Interviewer: The target is a bacterial selenocysteine-containing oxidoreductase: MERRLFFLINMAQRKMFRYVDSACEAELGFSVTQVAALLFIARHEGGLQKDLGAALALNKPAVTGLCGRMEQNGLIERRPCEQDGRASRLYLTPQGKAVLPRVMPLLTRMNASLAADFSDEELDVVVRFLNKVMDNFA

The starting minibinder is: MSEEELAKRLASERKKFRRTVSRLFDEEYRRRAREGEGQSEESRRAFYQARDFVIFVGNPLIRNRLENQ

Predicted structure:
Amino acid sequence: MERRLFFLINMAQRKMFRYVDSACEAELGFSVTQVAALLFIARHEGGLQKDLGAALALNKPAVTGLCGRMEQNGLIERRPCEQDGRASRLYLTPQGKAVLPRVMPLLTRMNASLAADFSDEELDVVVRFLNKVMDNFA
Amino acid sequence: MSEEELAKRLASERKKFRRTVSRLFDEEYRRRAREGEGQSEESRRAFYQARDFVIFVGNPLIRNRLENQ
């Protein structure tokens, strides 16, 4: 791989991550990680906390801390798992659910701005390239 | 670990991570389909946008795990 492509991908990812985190904080009042947790839990209500940890690449102390902060802020509720009393199941509260309608439009706007000035054919090539990077290098 | 070795392991671990997230979302999508939920194109698109965002947030953290193991 050429050093310029590797450098550009890494720099673009870092800049985009900070931009998205700042936008989430400014428009939603939550960190990008908390937003990702809300999206995961919304699609996996009653799902295990360990699966949220796997989905966010967080170890057990980190995902437990995240869930604790989100529960303290009124966004989620944790309930003991009936099959394993040491595991927790995650549910959105009404307050957590109220955040969701604002999340997807924000994500859609950010993605649309990335695609601006490119044709569908050009974007198809970009998607193919990025999927190849994720399969072969990341 | 050398930079080349880290790059190879990072690619492998990120592939596993993406497959794990996709599996979790796919399993839930199928469960909802069996219960008659969320089959419109709009619902499907929103479901996979959520998956993609979750991968976006977690993917950078994989490198930290490899360096700190």
């Amino acid at each position: 791989m050429e050093r310029r492509l590797f450098f550009l991908i890494n720099m673009a990812q870092r800049k985009m991550f900070r931009y998205v985190d700042s936008a989430c904080e400014a428009e939603l009042g939550f960190s990008v990680t908390q937003v990702a947790a809300l999206l995961f839990i919304a699609r996996h209500e009653g799902g295990l906390q360990k699966d949220l940890g796997a989905a966010l690449a967080l170890n057990k102390p980190a995902v437990t801390g995240l869930c604790g902060r989100m529960e303290q802020n009124g966004l989620i509720e944790r309930r003991p798992c009936e099959q394993d009393g040491r595991a927790s199941r995650l549910y959105l509260t009404p307050q957590g659910k109220a955040v969701l309608p604002r999340v997807m439009p924000l994500l859609t706007r950010m993605n649309a701005s990335l695609a601006a000035d490119f044709s569908d054919e050009e974007l198809d090539v970009v998607v193919r390239f990025l999927n190849k990077v994720m399969d072969n290098f990341a | 670990m050398s930079e080349e070795e880290l790059a190879k392991r990072l690619a492998s671990e990120r592939k596993k991570f993406r497959r794990t997230v996709s599996r979790l979302f796919d399993e839930e999508y199928r469960r909802r389909a069996r219960e008659g939920e969320g089959q419109s194109e709009e619902s499907r698109r929103a479901f996979y946008q959520a998956r993609d965002f979750v991968i976006f947030v977690g993917n950078p953290l994989i490198r930290n795990r490899l360096e700190n193991q």

All structures and binding outcomes here are computed predictions, with no measurements behind them.

What does Gly58→Gln do in the binder's second helix, where glycine only grazes target Leu56 and Ala57?

Designer: Predicted affinity is essentially unchanged, so the starting design remains the incumbent. Gln58 hydrogen-bonds to the backbone of target Ala55, but binder Phe17 loses that alanine, perhaps offsetting the gain.

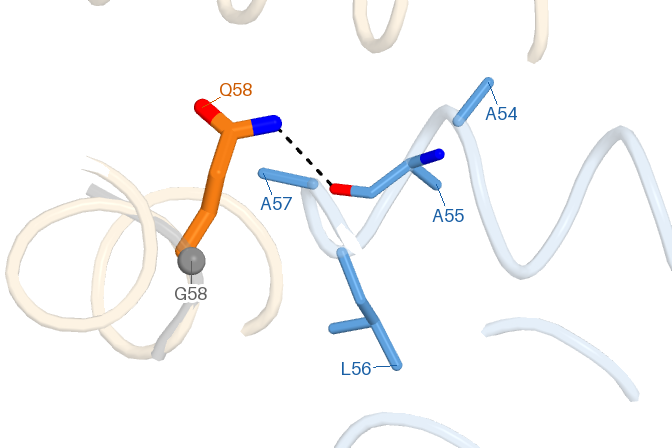
Gly58→Gln, with the old residue gray, the new orange, and target Ala54 through Ala57 blue. Dashes in these pictures mark polar contacts in a single prediction; the discussion ignores those that don't recur across predictions.

Interviewer: What about Phe17→Pro/Val21→Met in the first helix? Both original residues touch target Ala55, and the phenylalanine also reaches Ala57.

Designer: The modelled interaction gets much weaker, and no reliable binding arrangement emerges. Proline may disrupt the helix and methionine may crowd the target, but their effects aren't separated.

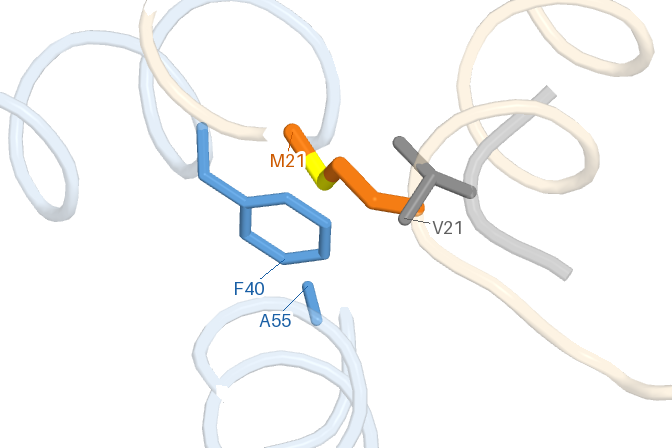
Val21→Met with target Phe40 and Ala55.

Interviewer: And Phe53→Glu/Leu61→Tyr? In the second helix, Phe53 nestles among target Val20, Val32, Val35, Ala36, Leu39 and Leu107, while Leu61 skims target Leu56 through Leu58.

Designer: Predicted affinity is far lower, with the binder's placement uncertain. Burying a charge in that hydrophobic pocket is probably costly, though the tyrosine could contribute.

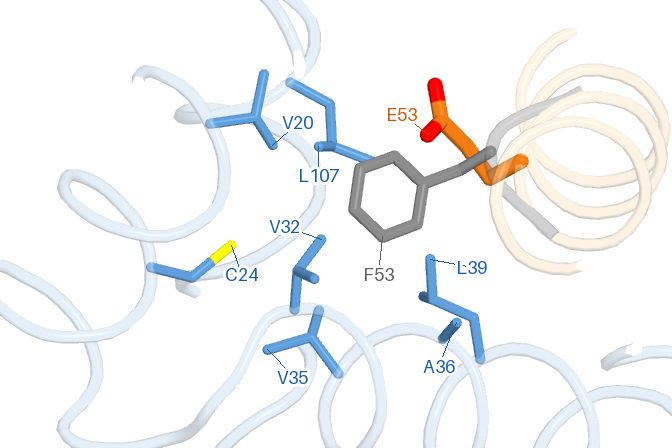
Phe53→Glu, overlaid on the incumbent's pose, with target Val20, Val32, Leu39 and Leu107.

Interviewer: How does Phe53→Tyr/Leu61→Asp fare at those same sites?

Designer: The modelled interaction gets weaker. Tyr53 stays in the pocket and hydrogen-bonds to the backbone of target Val32, while Asp61 makes little contact. Either the hydroxyl or the carboxylate may suit its nonpolar surroundings poorly.

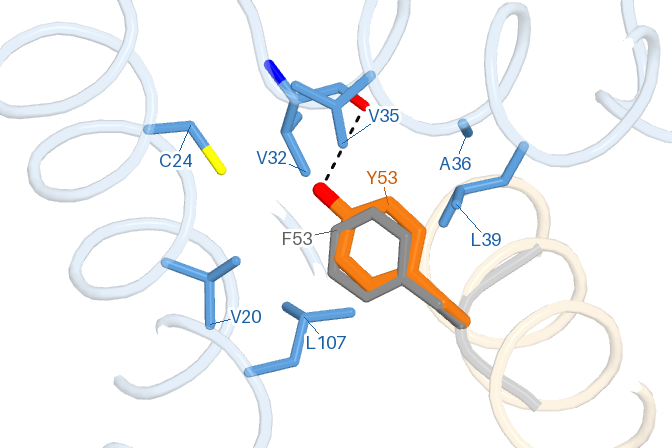
Phe53→Tyr among target Val20, Val32, Ala36 and Leu39.

Interviewer: Binder Phe56 rests against target Phe17 and Val20. What happens with Phe56→Trp?

Designer: Predicted affinity holds about level, and the incumbent stays. The larger ring also reaches target Met16, but binder Val57 loses target Thr33, possibly an even trade.

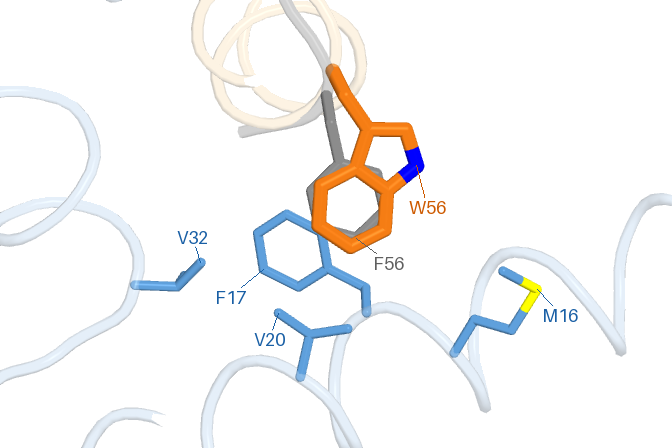
Phe56→Trp with target Met16, Phe17 and Val20.

Interviewer: Arg14, in the binder's first helix, has no consistent target contact. What does Arg14→Ser do?

Designer: It makes the modelled interaction much weaker, leaving no dependable pose. The contacts don't explain this; serine might destabilize the helix.

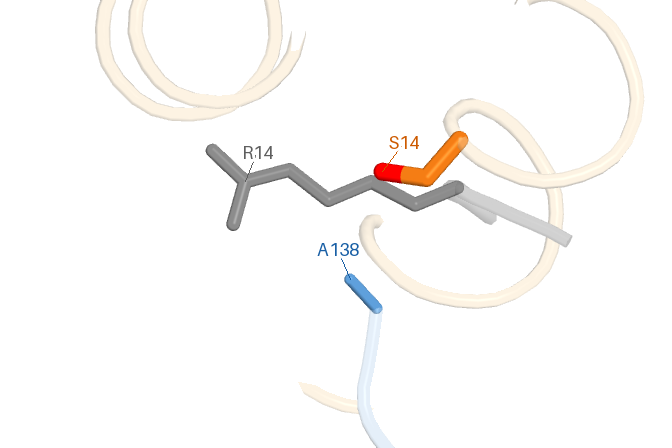
Arg14→Ser with target Ala138.

Interviewer: And Val21→Ile, where the valine meets target Ala55?

Designer: This mutant's predicted affinity is far lower. Isoleucine still touches Ala55, so the cause isn't evident, though there may be too little room for a larger side chain.

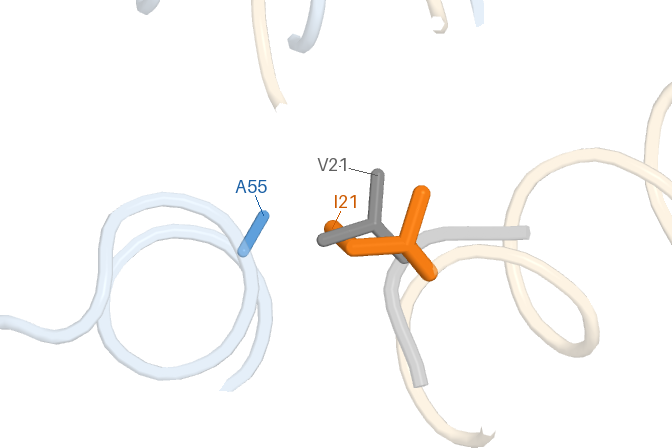
Val21→Ile beside target Ala55.

Interviewer: Along the same helix, Leu24 lies against target Phe40 and Asp51, with a backbone hydrogen bond to His44. What about Leu24→Met?

Designer: Predicted affinity is higher, and this mutant becomes the incumbent. Its partners are unchanged, so I can only infer that flexible methionine fits them more comfortably than branched leucine.

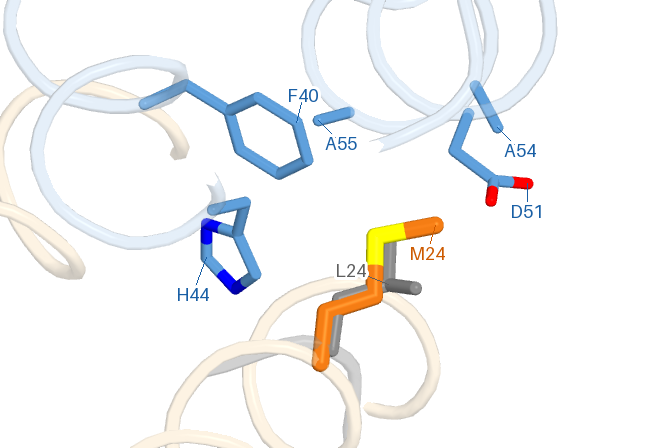
Leu24→Met with target Phe40, His44 and Asp51.

Interviewer: With Met24 in place, what does Phe56→Ile/Asn59→Leu do? Phe56 touches target Phe17 and Val20, while Asn59 has no lasting partner.

Designer: The modelled interaction weakens sharply, and the binder can't be placed reliably. Losing aromatic packing is a plausible cause, but Leu59 may share responsibility.

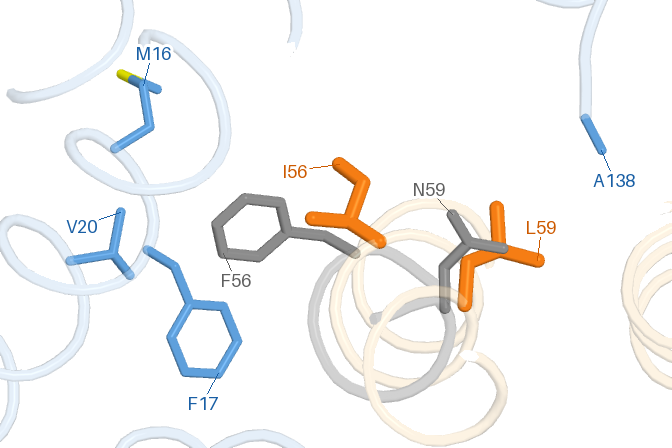
Phe56→Ile/Asn59→Leu, overlaid on the incumbent's pose, with target Met16, Phe17, Val20 and Ala138.

Interviewer: How does Phe56→Trp behave against that patch in the Met24 background?

Designer: Predicted affinity is again about the same, so phenylalanine stays. Tryptophan adds target Met16, while binder Val57 loses target Val32. A larger aromatic seems tolerated without benefit.

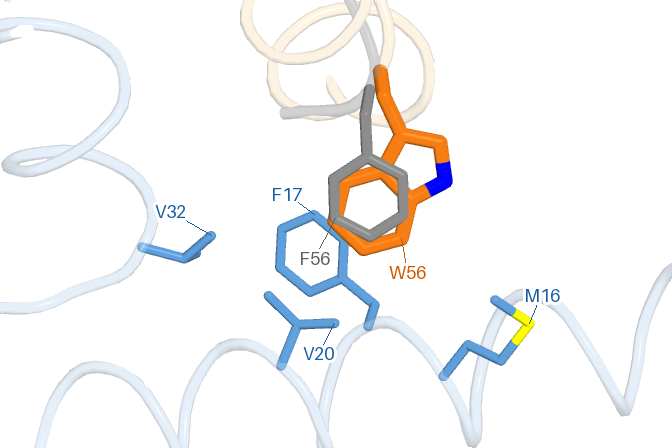
Phe56→Trp with target Met16, Phe17, Val20 and Val32.

Interviewer: Phe25, in the binder's first helix, contacts target Phe40, Arg43 and His44. What follows from Phe25→Asn?

Designer: Much lower predicted affinity, with no trustworthy pose. A small polar amide probably can't replace the ring's broad packing surface.

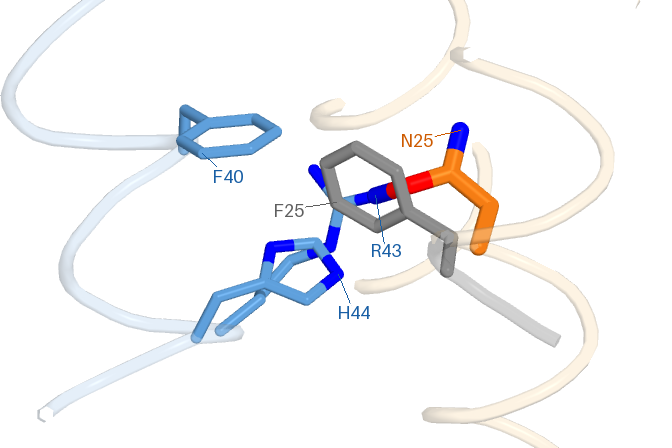
Phe25→Asn with target Phe40, Arg43 and His44.

Interviewer: And Phe25→Leu, facing those same residues?

Designer: The modelled interaction is far weaker here too. Leucine keeps target Phe40 and Arg43 but misses His44. Binder Met24 loses its hydrogen bond to that histidine, and binder Glu28 and Arg32 stop packing against Arg43. Hydrophobicity alone appears insufficient.

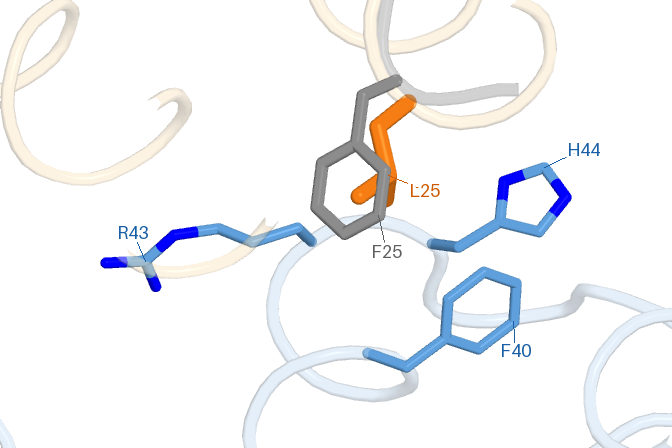
Phe25→Leu with target Phe40, Arg43 and His44.

Interviewer: What about Phe56→Met/Ile62→Arg in the second helix? Phe56 covers target Phe17 and Val20, and Ile62 touches target Ala57.

Designer: Predicted affinity is lower. Met56 retains only Val20, Arg62 contacts target Phe17 instead of Ala57, and binder Pro60 loses that phenylalanine. Disturbed packing around the target ring may be responsible, through either substitution.

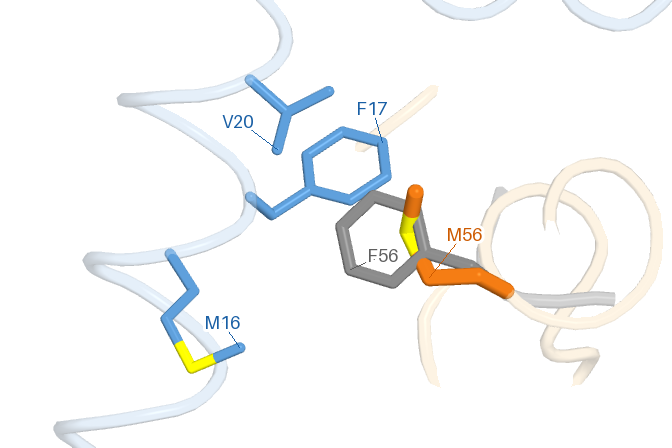
Phe56→Met with target Met16, Phe17 and Val20.

Interviewer: How does Phe25→Leu/Pro60→Glu fare? It replaces the ring beside target Phe40, Arg43 and His44, and a second-helix proline against target Phe17.

Designer: The modelled interaction is weaker than the incumbent's, so neither substitution is kept. Leu25 holds only Phe40, while Glu60 retains target Phe17 and hydrogen-bonds to Gln13. The loss is smaller than with Phe25→Leu alone, suggesting that glutamate partly compensates.

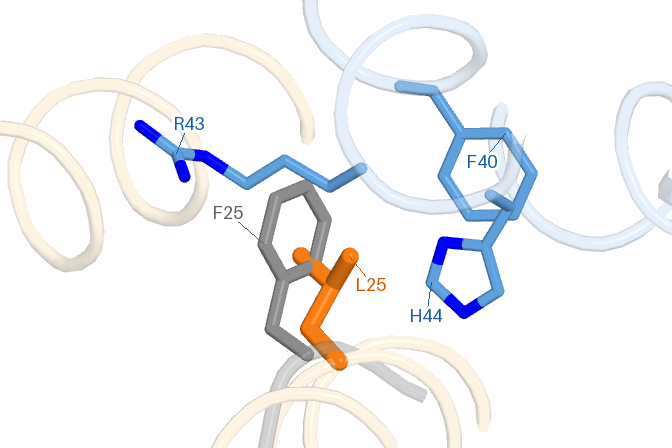
Phe25→Leu beside target Phe40, Arg43 and His44.

Interviewer: And Ala50→Val/Pro60→Gln? Ala50, also in the second helix, scarcely reaches target Leu39 and Arg43, while Pro60 meets target Phe17.

Designer: The modelled interaction gets stronger, making this the incumbent. Val50 packs against Leu39 and Arg43, and Gln60 keeps Phe17 while hydrogen-bonding to target Gln13, although binder Phe53, Val54 and Val57 shed some contacts. Better filling, the hydrogen bond or removing a helical proline could each help.

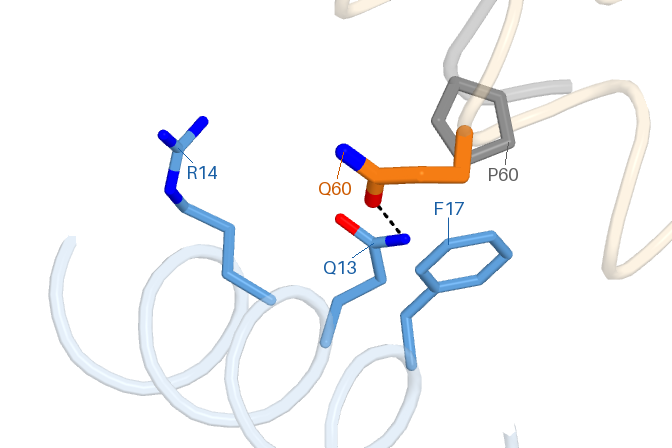
Pro60→Gln with target Gln13, Arg14 and Phe17.

Interviewer: What does Phe47→His/Gly58→Gln do on that helix? Phe47 leans on target Arg43, and Gly58 brushes target Leu56 and Ala57.

Designer: Predicted affinity is higher, and both substitutions are kept. His47 still packs against Arg43 and now hydrogen-bonds to it. Gln58 bonds to the backbone of target Ala55 and touches Leu56, while binder Phe17 and Val54 lose contacts there. Gly58→Gln alone is neutral in the starting design, so the gain may reflect histidine, the combination or the changed background.

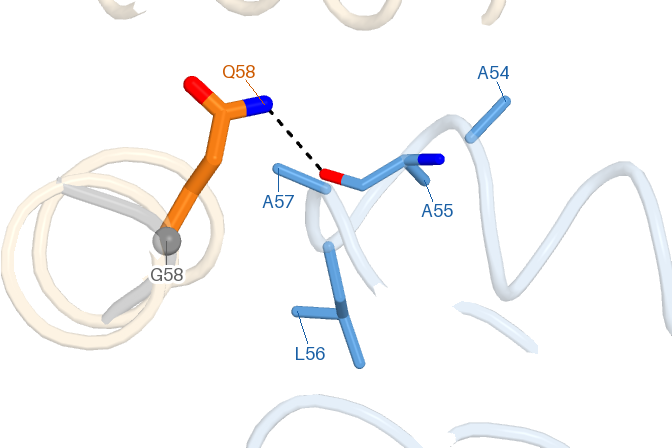
Gly58→Gln with target Ala54 through Ala57.

Interviewer: Which design is best overall?

Designer: The one carrying Leu24→Met/Phe47→His/Ala50→Val/Gly58→Gln/Pro60→Gln, with a confidently modelled interface and far higher predicted affinity than the start: MSEEELAKRLASERKKFRRTVSRMFDEEYRRRAREGEGQSEESRRAHYQVRDFVIFVQNQLIRNRLENQ

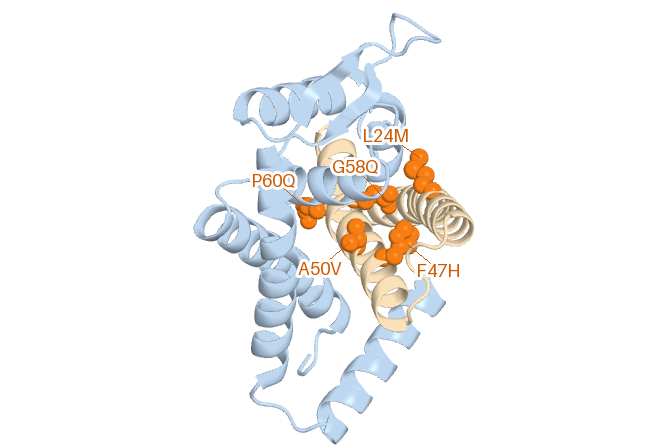
The final complex, with the target pale blue, the binder pale orange and the substituted side chains as orange spheres.

Interviewer: What does this target want from a binder?

Designer: The predictions favor aromatic anchors: binder Phe53 in the hydrophobic pocket, Phe25 against target Phe40, Arg43 and His44, and phenylalanine or tryptophan at 56 against target Phe17 and Val20. Nearby, they favor compact valine at binder position 21 and flexible methionine at 24.

They also favor binder Val50 with Gln60, and His47 with Gln58, supported as pairs. These add packing against target Leu39 and Leu56, and hydrogen bonds to target Gln13, Arg43 and the Ala55 backbone.

The predictions argue against enlarging binder Val21, shrinking Phe25, or replacing Arg14 with serine, despite its lack of steady contacts. Polar groups at 53, nonaromatic residues at 56 and proline at 17 also look unfavorable, though that evidence comes from paired substitutions.